Target, a ribonuclease inhibitor from Sphingobacteriaceae (possibly one domain of it): MNTNNNKTILTIYLDGSTITSIPSFYKQINEQLMQEEDWQLGESLDALDDVLYGGYGKWKNYDLLEIVWKDIAVSERALGIEATKAYYEAKPGAGSAYNQDFVKEKLKQLEEGTGQTYFEMVMEIIESHRDRVSLTKKS

Starting binder, a 94-residue minibinder: MTREERDALLEAIREEVANGEIAGHPGSDRRSPYAAMYALGRLVVGHARFEGRTLTDEQVERLADFIEEHREELEGQKNPPRELVEEAIRLVEQ

Computed backbone of the complex, before any changes:
């Protein structure tokens, strides 16, 4: 018999109706997960991945994290193709030829309909932590 | 750390300062035995950015030195210990 029933769970709530931009997404992540720290996460996908590994932040003393994402369709639209294009276009291009080629390829993929949106990149990161992190989507 | 490993760490921190998230960088690979070392750098830079600050070259060098000094605690880990993040932030903000 599996003994996972004794695992402790932290549940956090993302208000998707107010996640209308990349900064507002990270604002809520910091509000929900970093309350107990004297420092805050930067606005990046790697920082999201960092906090979901655990060891600090509010869920550090829990076995599992449940994310309830309310009104997720609003967030999906807000972090969709246009926000993702703006994200790539805002990256500094002048200092790195590698970065420029990468950005051009990502923008091309978005134009062709084969690219990931920022929302999809967030979902992929959450899914990669599915052994300890669950996502409940609400419309 | 080897010279090459330290140069890679330093480059990753500098690129995080200049560009924020860097797609495809070795520091994003959580399978790496250096994952926690890169994460520590990223977390310190991210906090500074949250507060509207950009680390100077001297602060970046100090951060890289701190990470190297704590290699035994960090190598092989997925994420840095909370206490090392706090200590690194204090060091950099001196």
């Amino acid at each position: 018999m599996n003994t996972n029933n004794n695992k402790t769970i932290l549940t956090i709530y993302l208000d998707g109706s107010t996640i209308t931009s990349i900064p507002s997404f990270y604002k809520q992540i910091n509000e929900q997960l970093m309350q107990e720290e004297d420092w805050q996460l930067g606005e990046s996908l790697d920082a999201l991945d960092d906090v979901l590994y655990g060891g600090y932040g509010k869920w550090k003393n829990y076995d599992l994290l449940e994310i309830v994402w309310k009104d997720i369709a609003v967030s999906e639209r807000a972090l969709g193709i246009e926000a993702t294009k703006a994200y790539y276009e805002a990256k500094p291009g002048a200092g790195s030829a590698y970065n420029q080629d990468f950005v051009k390829e990502k923008l091309k993929q978005l134009e062709e309909g084969t690219g990931q949106t920022y929302f999809e990149m967030v979902m992929e990161i959450i899914e990669s932590h599915r052994d300890r992190v669950s996502l409940t989507k609400k419309s | 750390m080897t010279r090459e490993e330290r140069d890679a760490l330093l480059e990753a921190i500098r690129e995080e300062v200049a560009n924020g998230e860097i797609a495809g960088h070795p520091g994003s690979d959580r399978r790496s035995p250096y994952a926690a070392m890169y994460a520590l750098g990223r977390l310190v830079v991210g906090h500074a950015r949250f507060e509207g600050r950009t680390l100077t070259d001297e602060q970046v060098e100090r951060l890289a030195d701190f990470i190297e000094e704590h290699r035994e605690e960090l190598e092989g880990q997925k994420n840095p210990p909370r206490e090392l993040v706090e200590e690194a932030i204090r060091l950099v903000e001196q």

The structures and every verdict on binding below come from computation on the modelled interface, not from laboratory measurement.

### Round 1: positions 19, 21 and 30

Three substitutions go into the starting design together: N to L at position 19, at the end of the binder's first helix, and E to I at position 21 and R to M at position 30, both in the loop that follows. Does the set help or hurt?

It is predicted to weaken binding by a large margin, so the starting design remains the parent. In the parent, N19 rests against the target's P92. E21 uses its side chain to hydrogen-bond the backbone of L45 and the side chain of Y87, while R30 forms salt bridges with D49 and D50. The model finds no reliable placement for the variant, so its new contacts can't be read. One likely factor is that methionine has no charge to offer the two aspartates, though the three changes can't be separated.

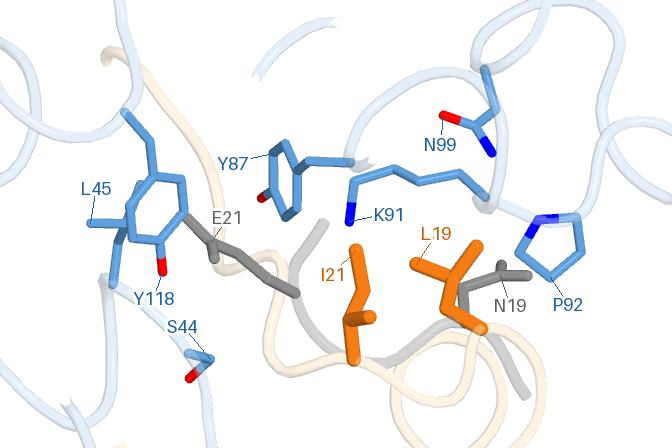
Close-up of E21I and N19L, with old side chains gray, new ones orange and the target's S44, L45, Y87, K91, P92, N99 and Y118 blue. In every panel, a dashed line is a polar contact in that particular model; the text follows the consensus of the predictions, so the two can differ.

### Round 2: position 79

N79 lies in the loop before the binder's last helix. What happens with N to F at position 79?

Predicted affinity falls, and the parent is unchanged. N79 hydrogen-bonds through its side chain to the backbone of the target's D50 and G54, and rests against Y56. F79 gives up those bonds but gains broad contact with D50, Y53, G55 and Y56. Meanwhile the binder's R82 loses its contact with Y56 and K60. Perhaps the large ring crowds its neighbor.

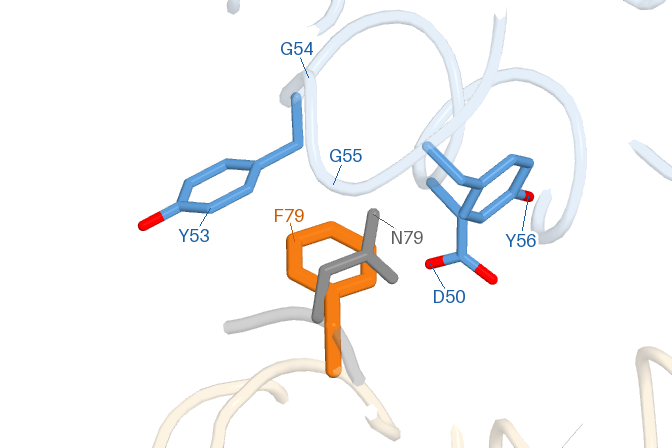
Close-up of N79F with the target's D50, Y53, G54, G55 and Y56.

### Round 3: positions 22, 85 and 86

Here I to N at position 22, in the first loop, joins V to M at position 85 and E to I at position 86, both in the last helix. Is the trio an improvement on the parent?

The variant is predicted to bind more weakly, and none of the three is kept. N22, like I22 before it, only grazes the target's D46, and M85 still lies against W39, as V85 did. At position 86, a glutamate near the like-charged E37 gives way to an isoleucine that just reaches D38. Elsewhere, R82 gains a salt bridge with D38, but R30 loses its packing against D50 and N79 loses its bond to that residue's backbone. These mixed changes don't clearly explain the result.

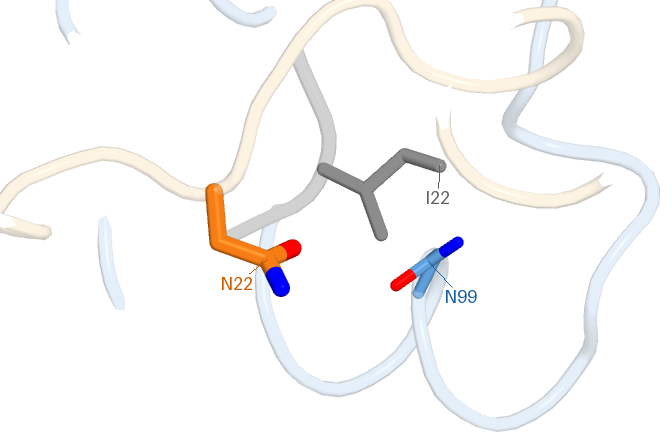
Close-up of I22N with the target's N99.

### Round 4: position 19

Position 19 returns, this time alone: N to G. Can the end of the first helix do without a side chain?

A predicted loss follows, and N19 stays. The asparagine's contact with the target's P92 shrinks to a light brush against K91 and P92, and R30 loses its packing against D50. Glycine has no side chain to cover the proline, which probably accounts for part of the drop.

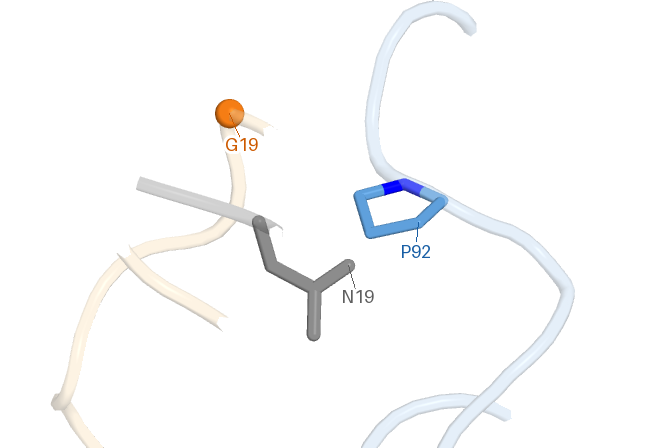
Close-up of N19G with the target's P92.

### Round 5: positions 22, 24 and 47

Next come I to P at position 22 and G to K at position 24, both in the first loop, with H to D at position 47 in the second helix. How does this combination compare with the parent?

It is expected to reduce affinity greatly, and the parent stands. I22 and G24 make only light contact, with the target's D46 and Y98 respectively. H47 does more: it lies against W39 and its side chain hydrogen-bonds the backbone of Q40. No dependable pose emerges for the variant, so the fate of these contacts is unknown. A new negative charge at position 47, near the target's acidic E37 and D38, may be part of the problem, but the set doesn't isolate it.

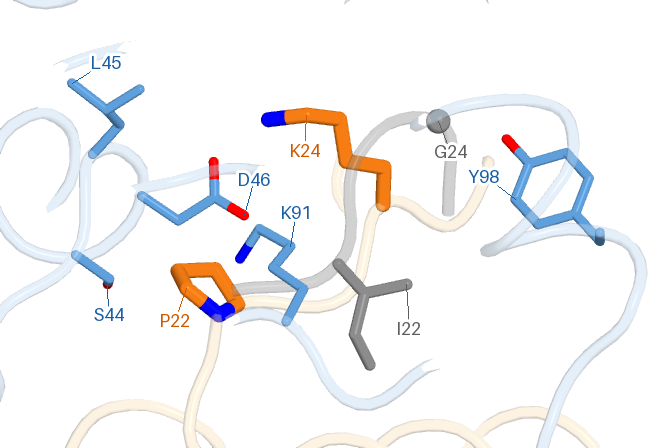
Close-up of I22P and G24K with the target's S44, L45, D46, K91 and Y98.

### Round 6: positions 21, 23 and 85

Now E to Q at position 21 and A to M at position 23, in the first loop, are combined with V to S at position 85 in the last helix. Does the parent give way?

No: predicted affinity falls sharply. E21 has its bonds to the target's L45 and Y87, A23 sits lightly by Y98 and F102, and V85 covers W39. The variant can't be placed with confidence, so what replaces these contacts is unclear. Small, polar serine is probably a poorer partner for tryptophan than valine is, but any of the three could be responsible.

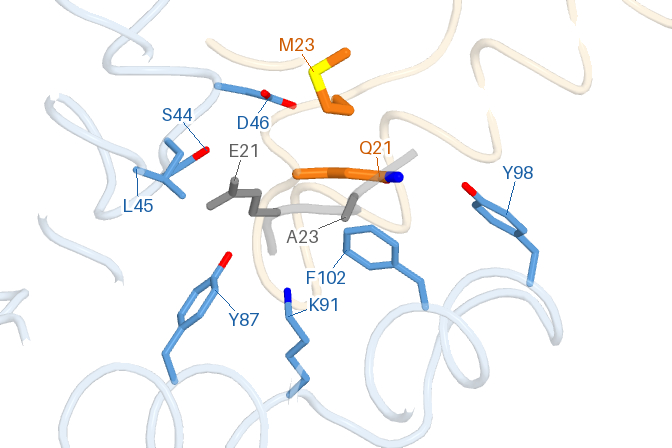
Close-up of E21Q and A23M with the target's S44, L45, D46, Y87, K91, Y98 and F102.

### Round 7: positions 25, 50 and 79

This round pairs H to F at position 25, in the first loop, with F to S at position 50, in the second helix, and N to P at position 79. Better or worse than the parent?

The set is predicted to strengthen binding, so all three substitutions carry forward into a new parent. H25 had no steady partner, whereas F25 lies against the target's Y98, N99 and F102. S50 keeps only a light touch on Q40 and L41 where F50 had rested against Q40. P79 loses the asparagine's hydrogen bonds but covers D50, Y53 and Y56. The new aromatic contact at position 25 is a plausible source of the gain, though no variant tests it alone.

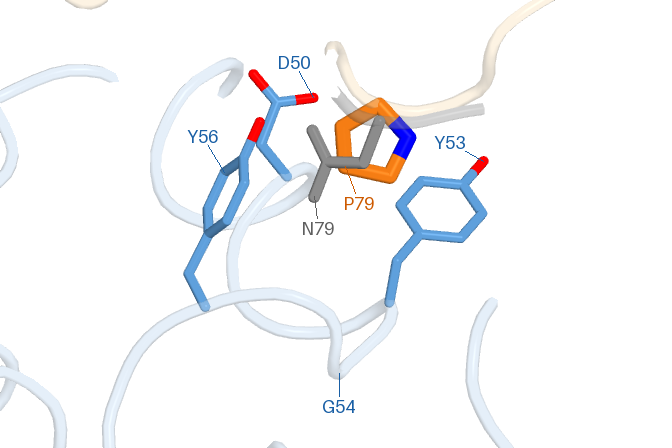
Close-up of N79P with the target's D50, Y53, G54 and Y56.

### Round 8: positions 30, 50 and 80

To the new parent are added R to Y at position 30, S to Y at position 50 and P to I at position 80, in the loop before the last helix. Is the trio tolerated?

It is predicted to bind much more weakly, and the parent holds. R30 had salt bridges with the target's D46, D49 and D50; Y30 merely rests against D49 and Y53. Y50 gains packing on the target's N30 and Q40, while I80 loses the backbone hydrogen bond that P80 made to Y56. Losing a positive charge amid three aspartates is a likely cost, but the blame can't be divided.

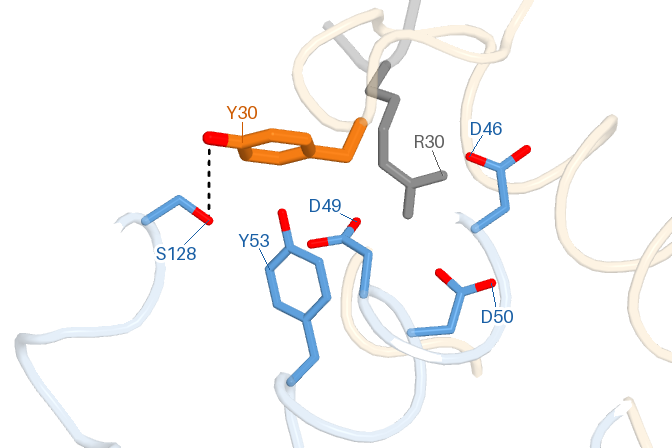
Close-up of R30Y with the target's D46, D49, D50, Y53 and S128.

### Round 9: position 43

L43 sits in the second helix. What does the modest trim of L to V at position 43 do?

A large predicted loss results, and leucine stays. In the parent, L43 lies against the target's A47 and Y56. The valine variant has no trustworthy pose, so its contacts can't be compared. The shorter side chain may fill this greasy spot less well.

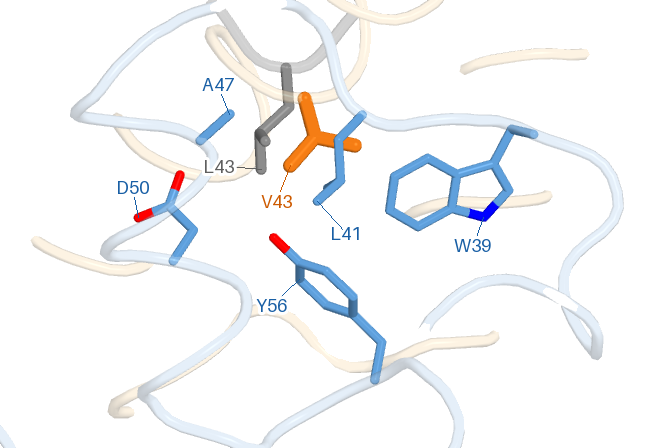
Close-up of L43V with the target's W39, L41, A47, D50 and Y56.

### Round 10: position 23

A23 is in the first loop. Would a larger greasy side chain, A to L at position 23, change the outcome?

Predicted affinity stays about the same, so the substitution isn't adopted. A23 makes backbone hydrogen bonds to the target's Y87 and Y88 and rests against Y87 and M121. L23 shows neither bond and only skims Y87 and F102. On contacts alone a loss might be expected, so they don't explain this near tie.

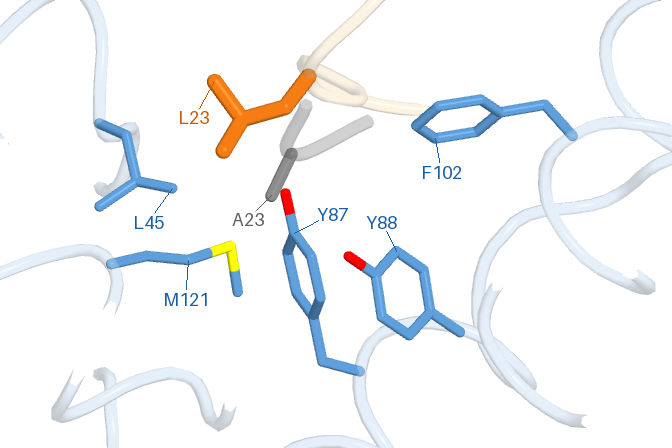
Close-up of A23L with the target's L45, Y87, Y88, F102 and M121.

### Round 11: position 78

K78 lies just before P79. What if its charge is exchanged for a ring, K to F at position 78?

The change is expected to reduce affinity greatly, and K78 remains. F78 actually touches more, resting against the target's D50 as well as the Y53 that lysine already covered. But the whole pose shifts: I22 loses its packing on K91 and F102, and E21 loses a backbone hydrogen bond to Y87. Removing a positive charge from an acidic neighborhood may contribute.

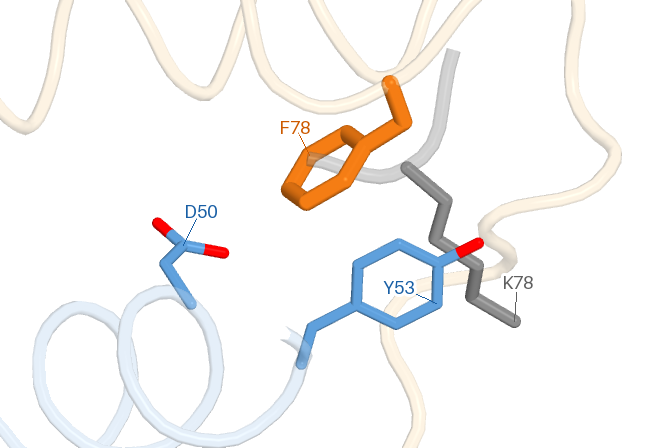
Close-up of K78F with the target's D50 and Y53.

### Round 12: positions 19, 42 and 79

Three sites change at once: N to T at position 19, R to H at position 42 in the second helix, and P to G at position 79. Can the parent be beaten this way?

Binding is predicted to weaken severely, and nothing is carried forward. T19 keeps just a faint contact with the target's P92, losing the asparagine's hydrogen bonds to K91 and A94. H42 gives up a salt bridge with D46 but gains hydrogen bonds to D50 and the backbone of A47. G79 scarcely reaches Y53, where P79 covered D50, Y53 and Y56. The pose also shifts, costing E21 its backbone bonds to Y87 and K91. Glycine's lack of a side chain probably hurts at position 79, but the shares are unknown.

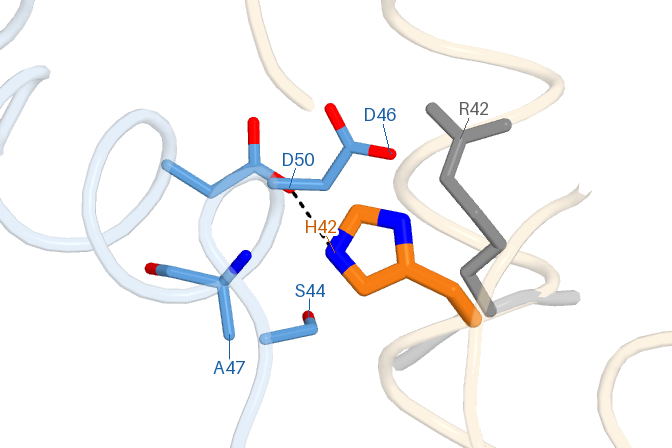
Close-up of R42H with the target's S44, D46, A47 and D50.

### Round 13: positions 21, 22 and 50

The neighbors E21 and I22 become I and P, respectively, alongside S to A at position 50. Does a greasier loop suit the target?

Predicted affinity drops steeply, and the parent survives. E21 had bonded the backbones of the target's L45 and D46 through its side chain; I21 only packs against K91. P22 loses I22's contact with K91, N99 and F102, keeping a faint one with D46. A50 does rest against Q40. Isoleucine's inability to make glutamate's polar bonds is a reasonable partial explanation, within a set that can't be untangled.

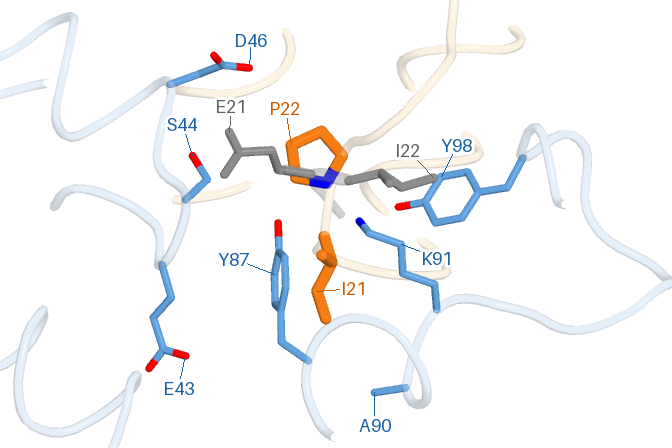
Close-up of E21I and I22P with the target's E43, S44, D46, Y87, A90, K91 and Y98.

### Round 14: position 47

Position 47 is now tested alone with H to L. Is a greasy side chain welcome in this part of the second helix?

The variant is predicted to bind far more weakly, so histidine stays. H47 lies against the target's W39 and hydrogen-bonds the backbone of Q40. L47 loses both, only brushing Q40 and G42. Leucine's side chain can't hydrogen-bond, which likely matters here.

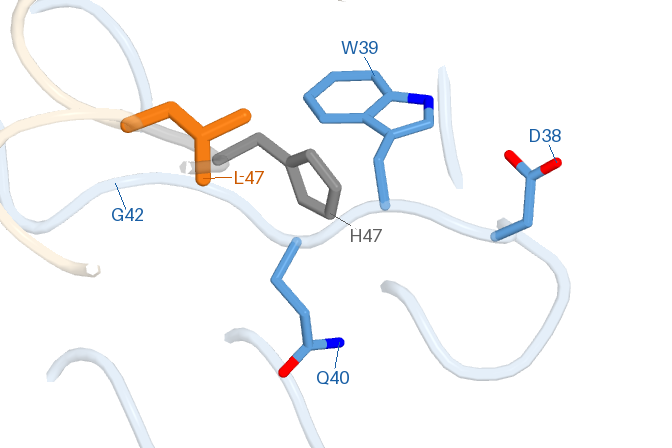
Close-up of H47L with the target's D38, W39, Q40 and G42.

### Round 15: positions 21, 22 and 50

The same three sites as in round 13 take different residues: E to W at position 21, I to V at position 22 and S to R at position 50. Do these fare better than the parent?

They bring a large predicted loss, and the parent is kept. At stake are E21's bonds to the target's L45 and D46 and I22's packing on N99 and F102. With no credible pose, their replacements can't be described. Tryptophan is far bulkier than glutamate and lacks its charge, so it may not fit, but V22 and R50 could matter too.

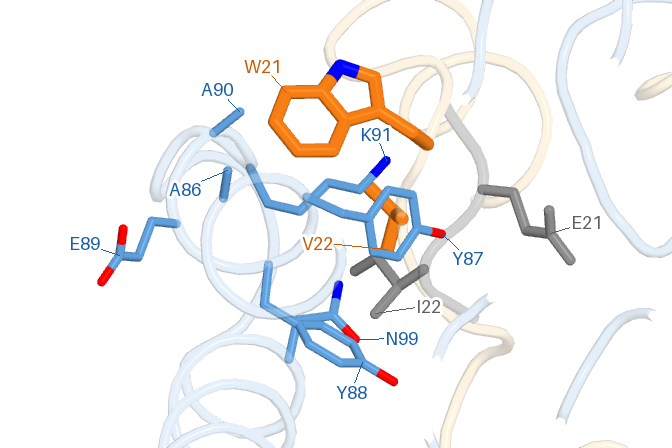
Close-up of E21W and I22V with the target's A86, Y87, Y88, E89, A90, K91 and N99.

### Round 16: position 47

One more residue is tried at this helix position: H to N at position 47. Can a smaller polar side chain do the histidine's job?

Yes: it is predicted to bind more tightly, and N47 joins the parent. The asparagine keeps both of the histidine's contacts, resting against the target's W39 and hydrogen-bonding the backbone of Q40. Elsewhere, P26 loses its packing on Y98 and R30 its salt bridge with D50. The listed contacts therefore show why asparagine is tolerated, but not why it improves on histidine.

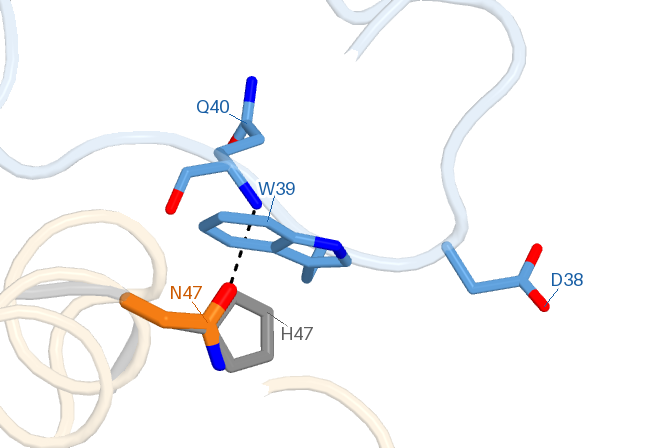
Close-up of H47N with the target's D38, W39 and Q40.

### Round 17: position 22

I22 is finally changed alone, I to A at position 22. How much does its bulk matter?

A great deal, it seems: predicted affinity falls heavily, and I22 stays. Isoleucine rests against the target's N99 and F102, while alanine only skims Y87 and K91. E15 also loses a hydrogen bond to N99, and E21 loses one to the backbone of D46. Alanine is probably too small to fill the space.

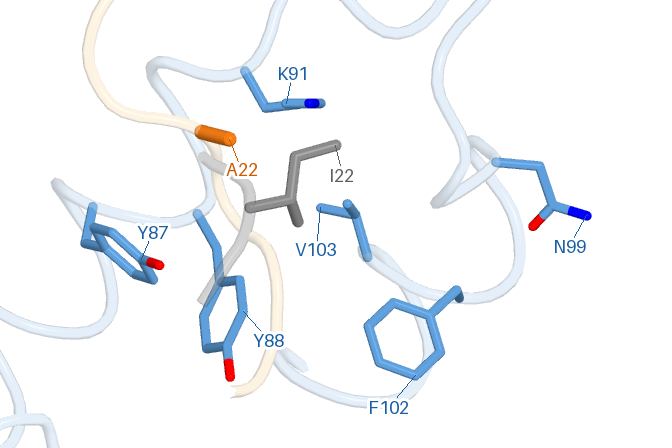
Close-up of I22A with the target's Y87, Y88, K91, N99, F102 and V103.

### The design that stands

The best design is the parent from round 16, with F25, N47, S50 and P79. It is predicted to bind far more tightly than the starting design: MTREERDALLEAIREEVANGEIAGFPGSDRRSPYAAMYALGRLVVGNARSEGRTLTDEQVERLADFIEEHREELEGQKPPPRELVEEAIRLVEQ

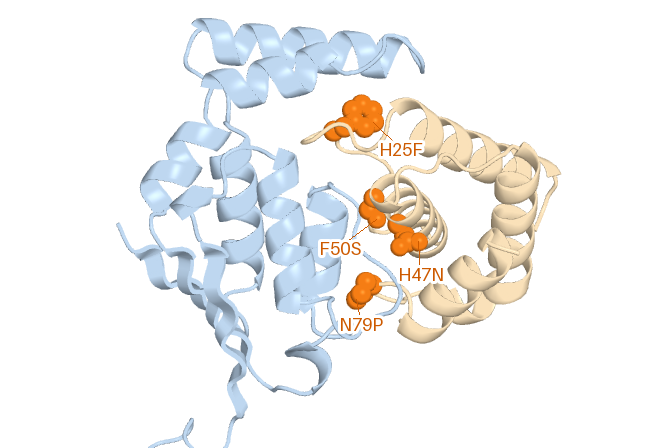
The whole final complex, with the target pale blue, the binder pale orange and the side chains that differ from the start shown as orange spheres.

### What does this target want from a binder?

The predictions favor greasy side chains of the right size at two places. I22 faces N99 and F102, and L43 faces A47 and Y56; trimming either one alone is costly. F25 appears to extend the first patch over Y98 and F102, though it arrived with two other changes.

Facing the acidic stretch of D46, D49 and D50, they favor positive charge. K78 has the clearest support, since phenylalanine fails there alone. R30 and R42 fit the same pattern, but were replaced only within groups.

Beside W39 and Q40, position 47 favors a compact polar residue: asparagine over histidine, and either over leucine. Aspartate also failed there, but in company. V85 covers W39 as well, and its replacements lost only in mixed sets.

E21 seems best kept for its polar bonds to L45 and D46, although it too was never changed alone. N19 is worth keeping beside P92, since glycine there costs affinity by itself. Proline at position 79 came in with a winning set, whereas phenylalanine lost alone and glycine lost in a group. Position 23 looks more forgiving, as leucine does about as well as alanine.

What to avoid, then, is shaving down the greasy contacts, removing positive charge near the aspartates, and assuming that more contact means tighter binding: F78 and F79 both touch more of the target, and both are predicted to do worse.